# Designing a nanobody against Protogenin A

Our target is an Ig-like domain of Protogenin A from Danio rerio.

Target sequence: STFTQQPASIIVMEGSVARFTCKITATPPPIITWEFNRVTLPLATERITVLPSGVLQIQGVEQRDAGSYRCVAANIVSRRRSTEATLT

Starting nanobody, numbered sequentially along the chain: QLQLVESGGGLVQAGGSLRLSCTASGSAIAMGWFRQGPGKEREFVASIELISGSTYYADSVKGRFTISRDNAKNTLYLQMNSLKSEDTAVYYCAALGFHPGTDIHHHWGKGTRVTVSS

Here is the predicted structure of the unmutated complex.
Amino acid sequence: STFTQQPASIIVMEGSVARFTCKITATPPPIITWEFNRVTLPLATERITVLPSGVLQIQGVEQRDAGSYRCVAANIVSRRRSTEATLT
Amino acid sequence: QLQLVESGGGLVQAGGSLRLSCTASGSAIAMGWFRQGPGKEREFVASIELISGSTYYADSVKGRFTISRDNAKNTLYLQMNSLKSEDTAVYYCAALGFHPGTDIHHHWGKGTRVTVSS
């Protein structure tokens, strides 16, 4: 399995919506989770959601959300981490 | 730590059926079965996502094997029908653990042997 799309760094305005995407081809299809500054994020909070597609969505972006993000793709066989992407 | 205990392996004639069980000591977000045949690499057989209920099968077992779960007993099953000699393998239960604030990690059982005779 390899990533077919790495997350890309983004610049967003405070209060707007930020989205990070990664894609990977694997069998079985992987579960996508995300790390912020190398700490695993929950799948959902009031502002932060990992969508069923694996997209990380951050609503109402705040200064504290700035930092490094990477996705973690895991299925029953393996776990792989993407390259890091920044939110500024 | 999540513990996985397989049972149900044994000797069965080709065309027969067998049901494997795997009891987990804790929770996971996905569980599945792998097998390793003589002289072969370990291969994926089937998995189930425990929240969505979505199931996935290797092409070699589609239509013959069924994965299922009993939530009350925290037990994963693999119903194997129309068994073939190429299904001979050690079958391993696997689970994918996830907790907020910690890493995703894998857990493996010790395996149960299935031998399909002609």

Every structure we discuss is a computed model, and every binding outcome a prediction rather than a measurement.

## The CDR3 loop and binder position 56

Trial 1 puts alanine in place of the binder's Asp103, which forms salt bridges with target Arg79 and Arg81 but sits near the like charge of target Glu35. The variant is expected to be a stronger binder and becomes our reference, the best design so far, on which we build. Ala103 makes a backbone hydrogen bond to target Thr40. Perhaps aspartate holds its charge awkwardly close to Glu35.

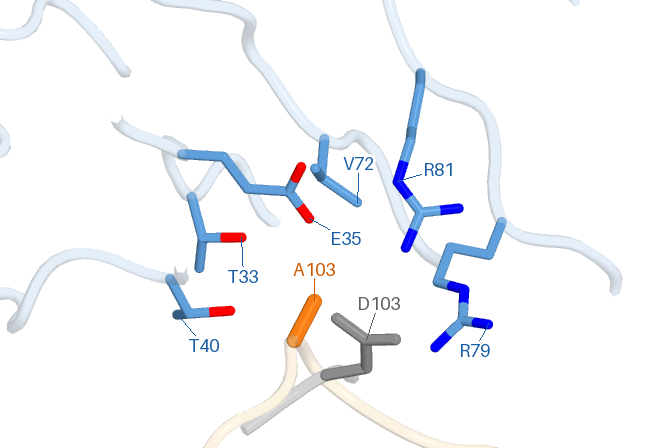
Alanine (orange) in place of Asp103 (gray), with target residues including Glu35, Thr40, Arg79 and Arg81 in blue. Throughout, dashed lines are the polar contacts of just the one model drawn; a bond that most other predictions lack is treated as absent in the text.

In trial 2 we have glycine in place of Leu96, which rests against target Ala74 and Asn75. We expect a far weaker binder and keep the leucine. The model finds no reliable placement for this variant. Glycine removes a hydrophobic side chain and loosens the backbone, and either could be responsible.

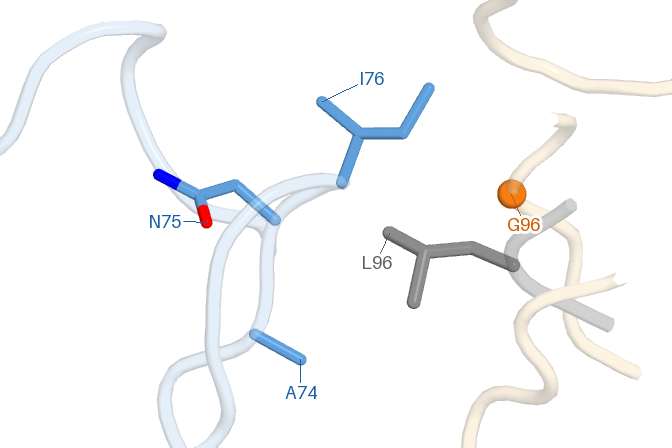
Glycine in place of Leu96, with target Ala74, Asn75 and Ile76.

Trial 3 brings arginine in place of Tyr56, whose ring lies against target Pro28 and Pro29. This one is expected to be a weaker binder, so the reference stands. Arginine keeps Pro28 but loses Pro29, probably because a flexible, charged chain covers two proline rings less well than a flat aromatic face.

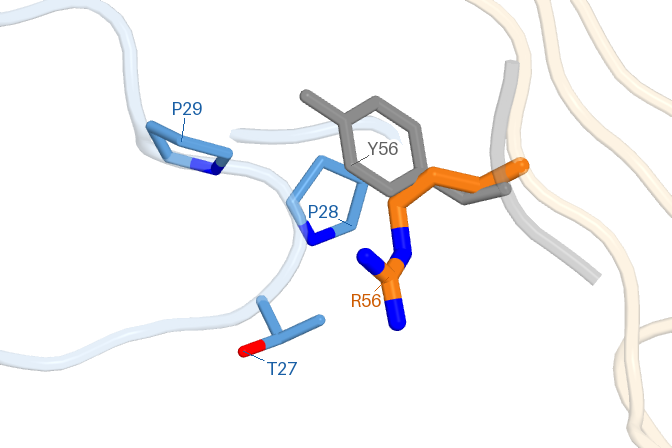
Arginine in place of Tyr56, with target Thr27, Pro28 and Pro29.

For trial 4, consider glutamate in place of Ala103, whose backbone bonds to target Thr40. Expected binding is about the same, and alanine stays. Glutamate restores the salt bridges to target Arg79 and Arg81 with no net benefit. So negative charge is tolerated here, and a longer side chain may position it better than aspartate does.

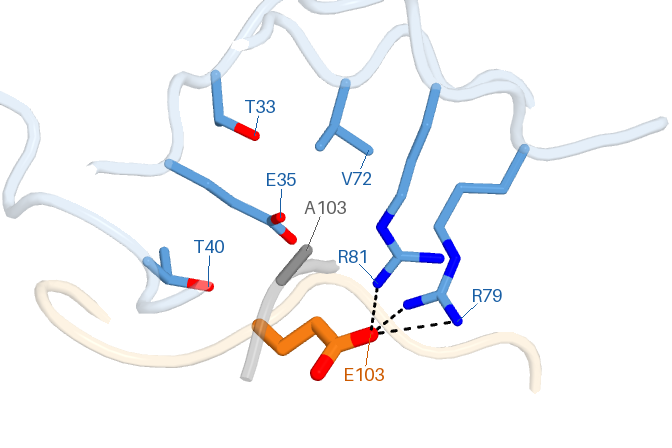
Glutamate in place of Ala103, with target Glu35, Thr40, Arg79 and Arg81.

Next door, trial 5 puts glycine in place of Thr102, which only grazes target Thr40. A stronger binder is expected, and this becomes the reference. Gly102 lightly brushes target Thr33 and Thr40, while the binder's Ala103 now packs against Thr40. Dropping the side chain may let the loop settle closer.

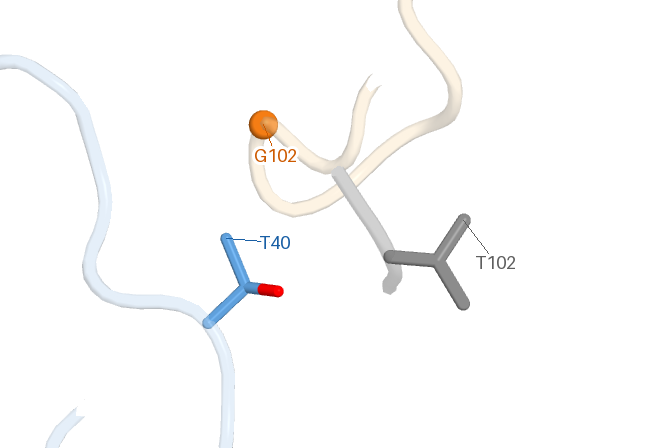
Glycine in place of Thr102 near target Thr40, with the old binder laid onto the new pose.

## Around target Pro28, Ile31 and Ile76

Trial 6 combines tyrosine in place of Ala30, isoleucine in place of Gly32, valine in place of Glu49 and methionine in place of Tyr56. Ala30 and Gly32 skim target Ile76, Glu49 skims target Pro28 and Pro29, and Tyr56 covers both prolines and target Thr27. The result is expected to be a far weaker binder, and we keep none of it. No dependable complex emerges. Crowding around Ile76 is plausible, as is the loss of the aromatic ring, but we cannot separate them.

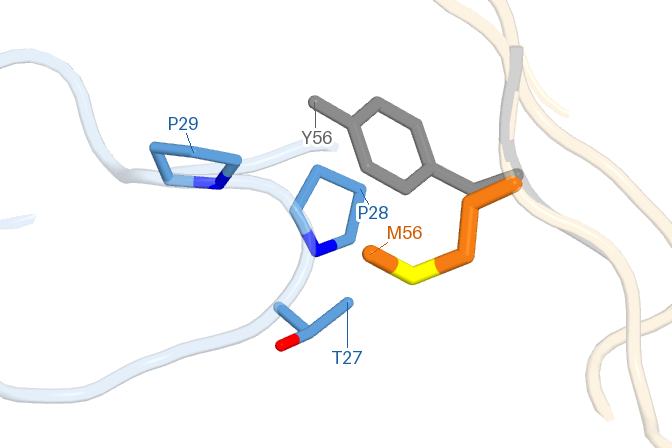
Methionine in place of Tyr56 near target Thr27, Pro28 and Pro29, with the variant laid onto the earlier design's pose.

Trial 7 has tyrosine in place of Ile29, phenylalanine in place of Ala94, isoleucine in place of Ala95 and histidine in place of Phe98. Ile29 contacts target Ile31, Phe98 contacts target Leu43, and both alanines meet target Ile76, Ala95 only faintly. We expect a much weaker binder, so the reference holds. The pose is too uncertain to read contacts from. Larger residues may not fit beside Ile76, though no single substitution can take the blame.

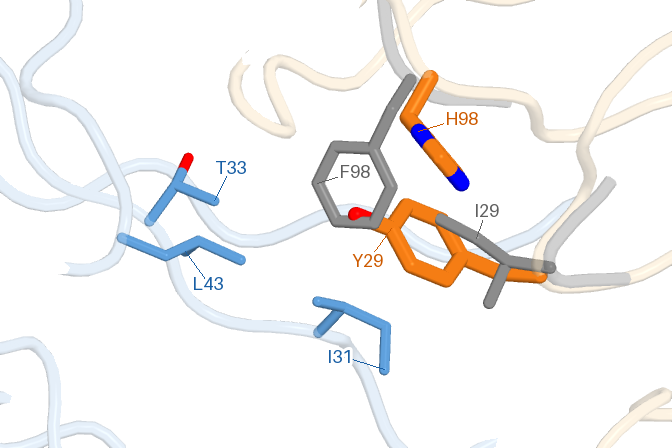
Tyrosine in place of Ile29 and histidine in place of Phe98 near target Ile31, Thr33 and Leu43, with the variant laid onto the earlier design's pose.

In trial 8 we see threonine in place of Ile29, alanine in place of Gly32, leucine in place of Glu49 and valine in place of Gly102. Ile29 leans on target Ile31. The others touch the target lightly: Gly32 at Ile76, Glu49 at the two prolines, and Gly102 at Thr33 and Thr40. This too is expected to be a far weaker binder and is set aside. With no trustworthy pose, we can only guess, but one or both glycines may occupy spots with little room.

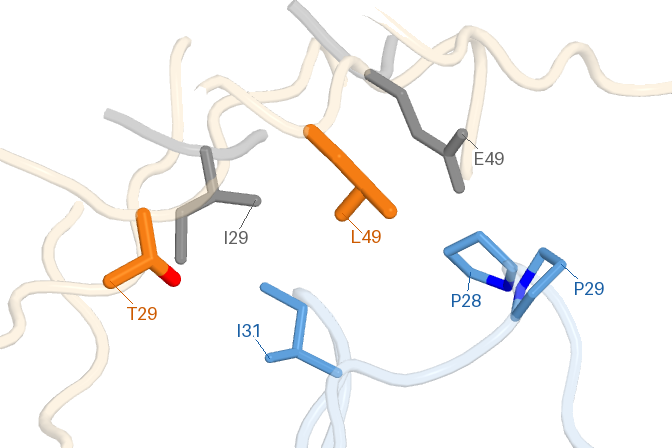
Threonine in place of Ile29 and leucine in place of Glu49, with target Pro28, Pro29 and Ile31.

Trial 9 puts aspartate in place of Tyr56, which spans target Thr27, Pro28 and Pro29. The expectation is a weaker binder, and tyrosine stays. Aspartate hardly reaches Thr27 and Pro28. The binder's Phe44 and Ala94 also lose their packing against target Ile76, as does Ala103 against target Thr40. A short, charged group seems a poor partner for prolines, and losing the ring may shift the whole nanobody.

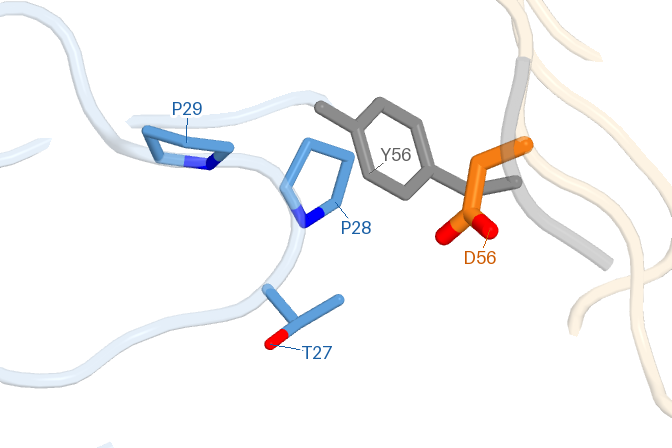
Aspartate in place of Tyr56, with target Thr27, Pro28 and Pro29.

Trial 10 combines threonine in place of Ile29, serine in place of Ala30, tyrosine in place of Phe98 and leucine in place of Ile104. On the target, Ile29 meets Ile31, Ala30 grazes Ile76 and Phe98 meets Leu43. Ile104 lies against target Ile31, Thr33 and Ala74, with a backbone hydrogen bond to Arg79.

This design is expected to be a stronger binder, and all four substitutions enter the reference. The new residues keep those contacts, except that Leu104 gives up Thr33. Elsewhere, the binder's Phe34 loses its packing with target Val77, and Phe44 and Ala94 lose theirs with Ile76. The contacts do not explain the gain.

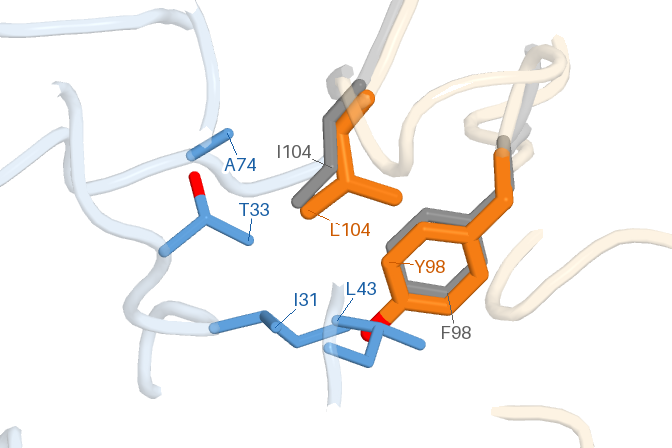
Leucine in place of Ile104 and tyrosine in place of Phe98, with target Ile31, Thr33, Leu43 and Ala74.

## Binder position 49 and the start of CDR3

Trial 11 pairs aspartate in place of Glu49, which just reaches target Pro28, with arginine in place of Tyr98, which rests on target Leu43. We expect a binder of similar strength, so neither is kept. Asp49 has no lasting target contact, and Arg98 leaves Leu43 to brush target Ile31 and Thr33. Meanwhile, the binder's Phe34 regains target Val77 and its Ala94 regains target Ile76. Gains and losses may cancel.

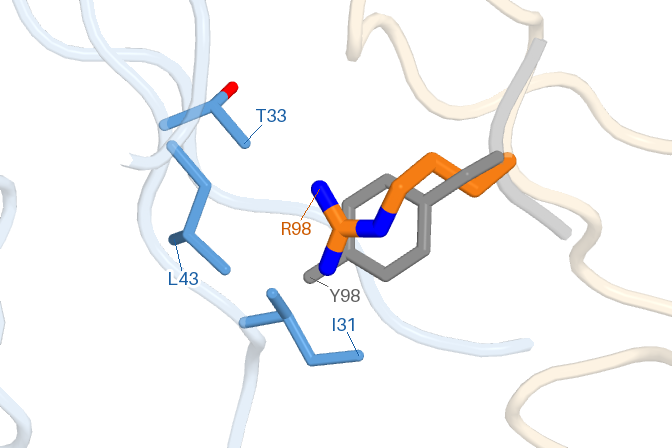
Arginine in place of Tyr98, with target Ile31, Thr33 and Leu43.

Trial 12 again has aspartate in place of Glu49, at the edge of target Pro28, now with alanine in place of Gly97, which has no consistent target contact. The pair is expected to make a stronger binder and gives us a new reference. Neither new residue steadily touches the target. Binder Phe34 and Ala94 recover the same contacts as in trial 11, so those alone cannot explain the result. Alanine might stiffen the loop, but we never see it tested alone.

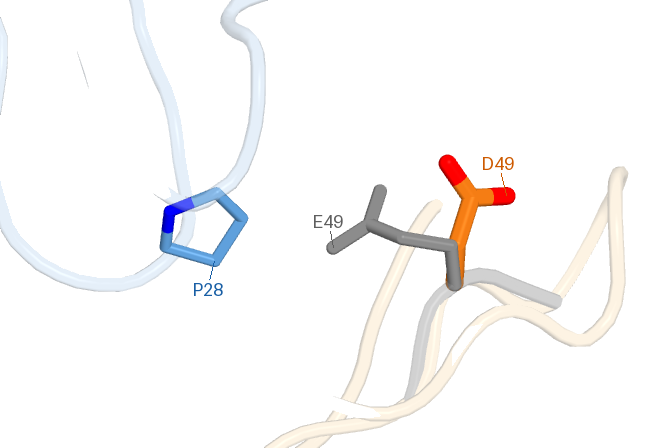
Aspartate in place of Glu49, with target Pro28.

Trial 13 puts glycine in place of Ala95, which scarcely contacts target Ile76. The variant is expected to bind about equally well, and alanine remains. Glycine keeps the same faint contact, suggesting that the methyl group contributes little.

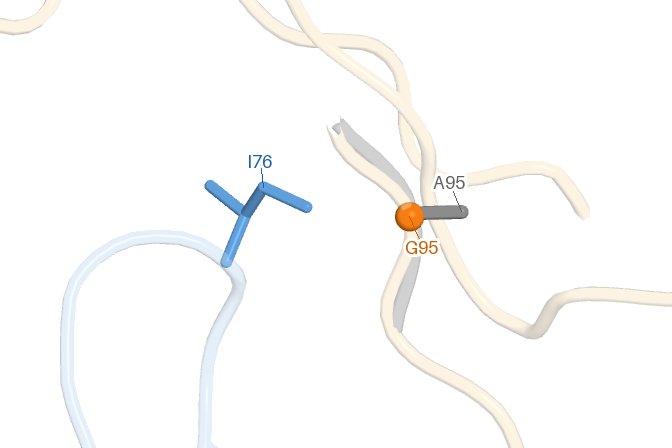
Glycine in place of Ala95, with target Ile76.

## Near target Leu43 and Arg79

Trial 14 brings lysine in place of Tyr56, phenylalanine in place of Tyr98, isoleucine in place of Leu104 and phenylalanine in place of His105. Tyr56 covers target Thr27 through Pro29, and Tyr98 meets target Leu43. Leu104 sits against target Ile31 and Ala74 and bonds through its backbone to target Arg79, which His105 grazes.

A far weaker binder is expected, and the reference is unchanged. Lys56 loses Pro29, Phe98 trades Leu43 for glancing contacts with target Ile31 and Thr33, and Ile104 loses Ala74. Binder Phe105 and His106 now pack against Arg79, while Ala94 loses target Ile76. Given trials 3 and 9, we might suspect the lysine, though it is not isolated here.

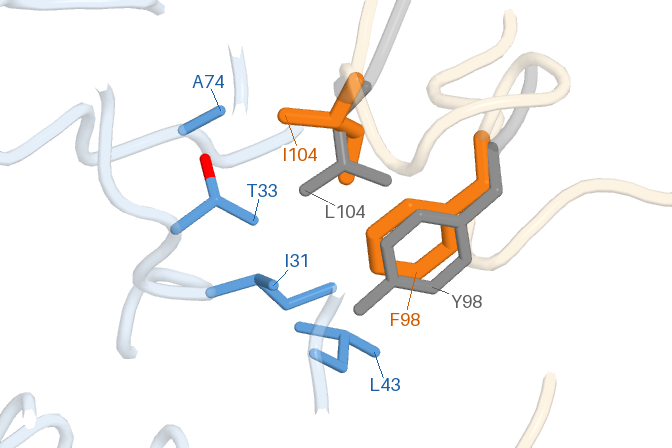
Isoleucine in place of Leu104 and phenylalanine in place of Tyr98, with target Ile31, Thr33, Leu43 and Ala74.

In trial 15 we have glutamine in place of Gly102, which brushes target Thr33 and Thr40. It is expected to be a weaker binder, so glycine stays. Yet glutamine adds contacts, packing against target Pro42 and hydrogen bonding to the backbone of target Leu43. As in trial 5, glycine's small size or backbone freedom seems to matter more.

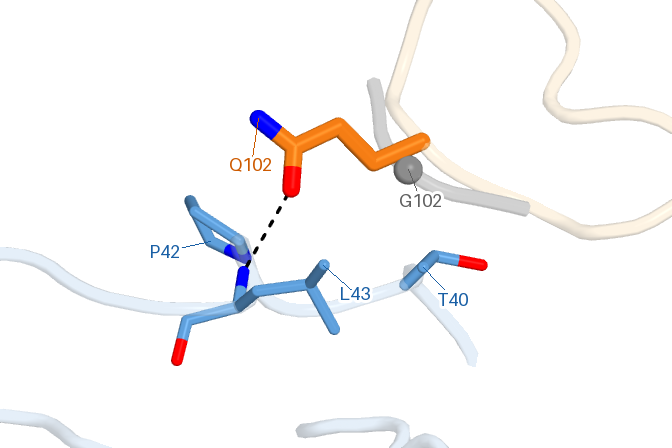
Glutamine in place of Gly102, with target Thr40, Pro42 and Leu43.

Trial 16 puts phenylalanine in place of Tyr98, the partner of target Leu43. Expected binding is essentially unchanged, and we keep tyrosine. Phenylalanine meets Leu43 too, so the hydroxyl appears dispensable.

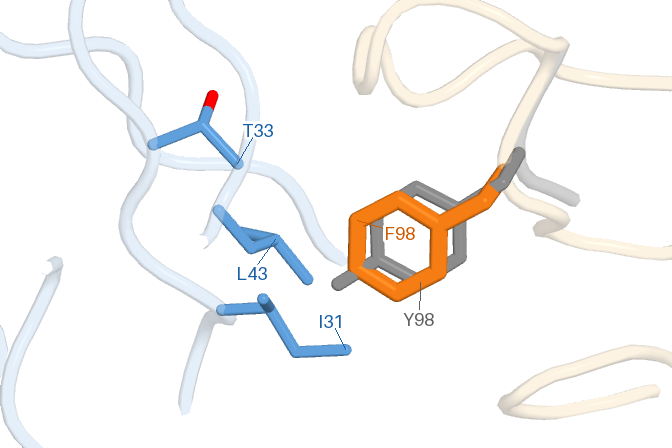
Phenylalanine in place of Tyr98, with target Ile31, Thr33 and Leu43.

## The whole interface

Our best design comes from trial 12 and is expected to be a far stronger binder than the start, with a confidently modelled interface. Its substitutions give it Thr29, Ser30, Asp49, Ala97, Tyr98, Gly102, Ala103 and Leu104.

Final sequence: QLQLVESGGGLVQAGGSLRLSCTASGSATSMGWFRQGPGKEREFVASIDLISGSTYYADSVKGRFTISRDNAKNTLYLQMNSLKSEDTAVYYCAALAYHPGGALHHHWGKGTRVTVSS

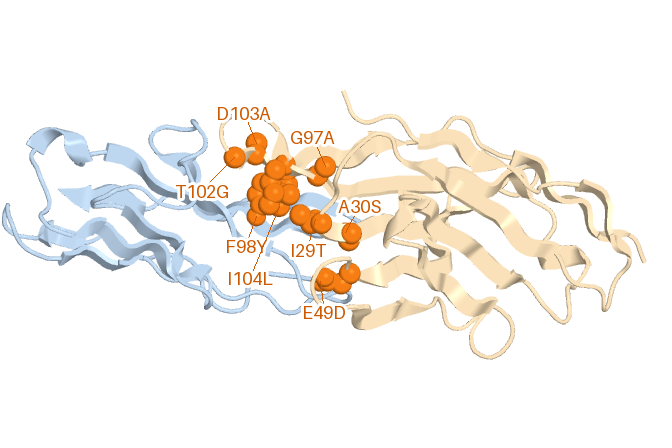
The final complex, with the target pale blue, the binder pale orange and side chains that differ from the start as orange spheres.

So what does this target want? The predictions favor a largely nonpolar fit around its Ile76 and Val77. The binder's Phe34 and Phe44 contact both, while Ser47, Ala94 and His106 meet Ile76. His106 also hydrogen bonds to the target backbone at Asn75 and Ile76.

Around that center, they favor tyrosine at binder position 56 over the target's prolines, and leucine at 96 against target Ala74 and Asn75. Either tyrosine or phenylalanine at 98 suits target Leu43, and the best design has an aliphatic side chain at 104 against target Ile31 and Ala74. Near target Thr40, glycine is preferred at 102, and alanine at 103 does as well as glutamate.

The predictions argue against charged residues at 56, glycine at 96, larger residues at 102 and aspartate at 103. More tentatively, since those substitutions come in groups, they also discourage added bulk around target Ile76.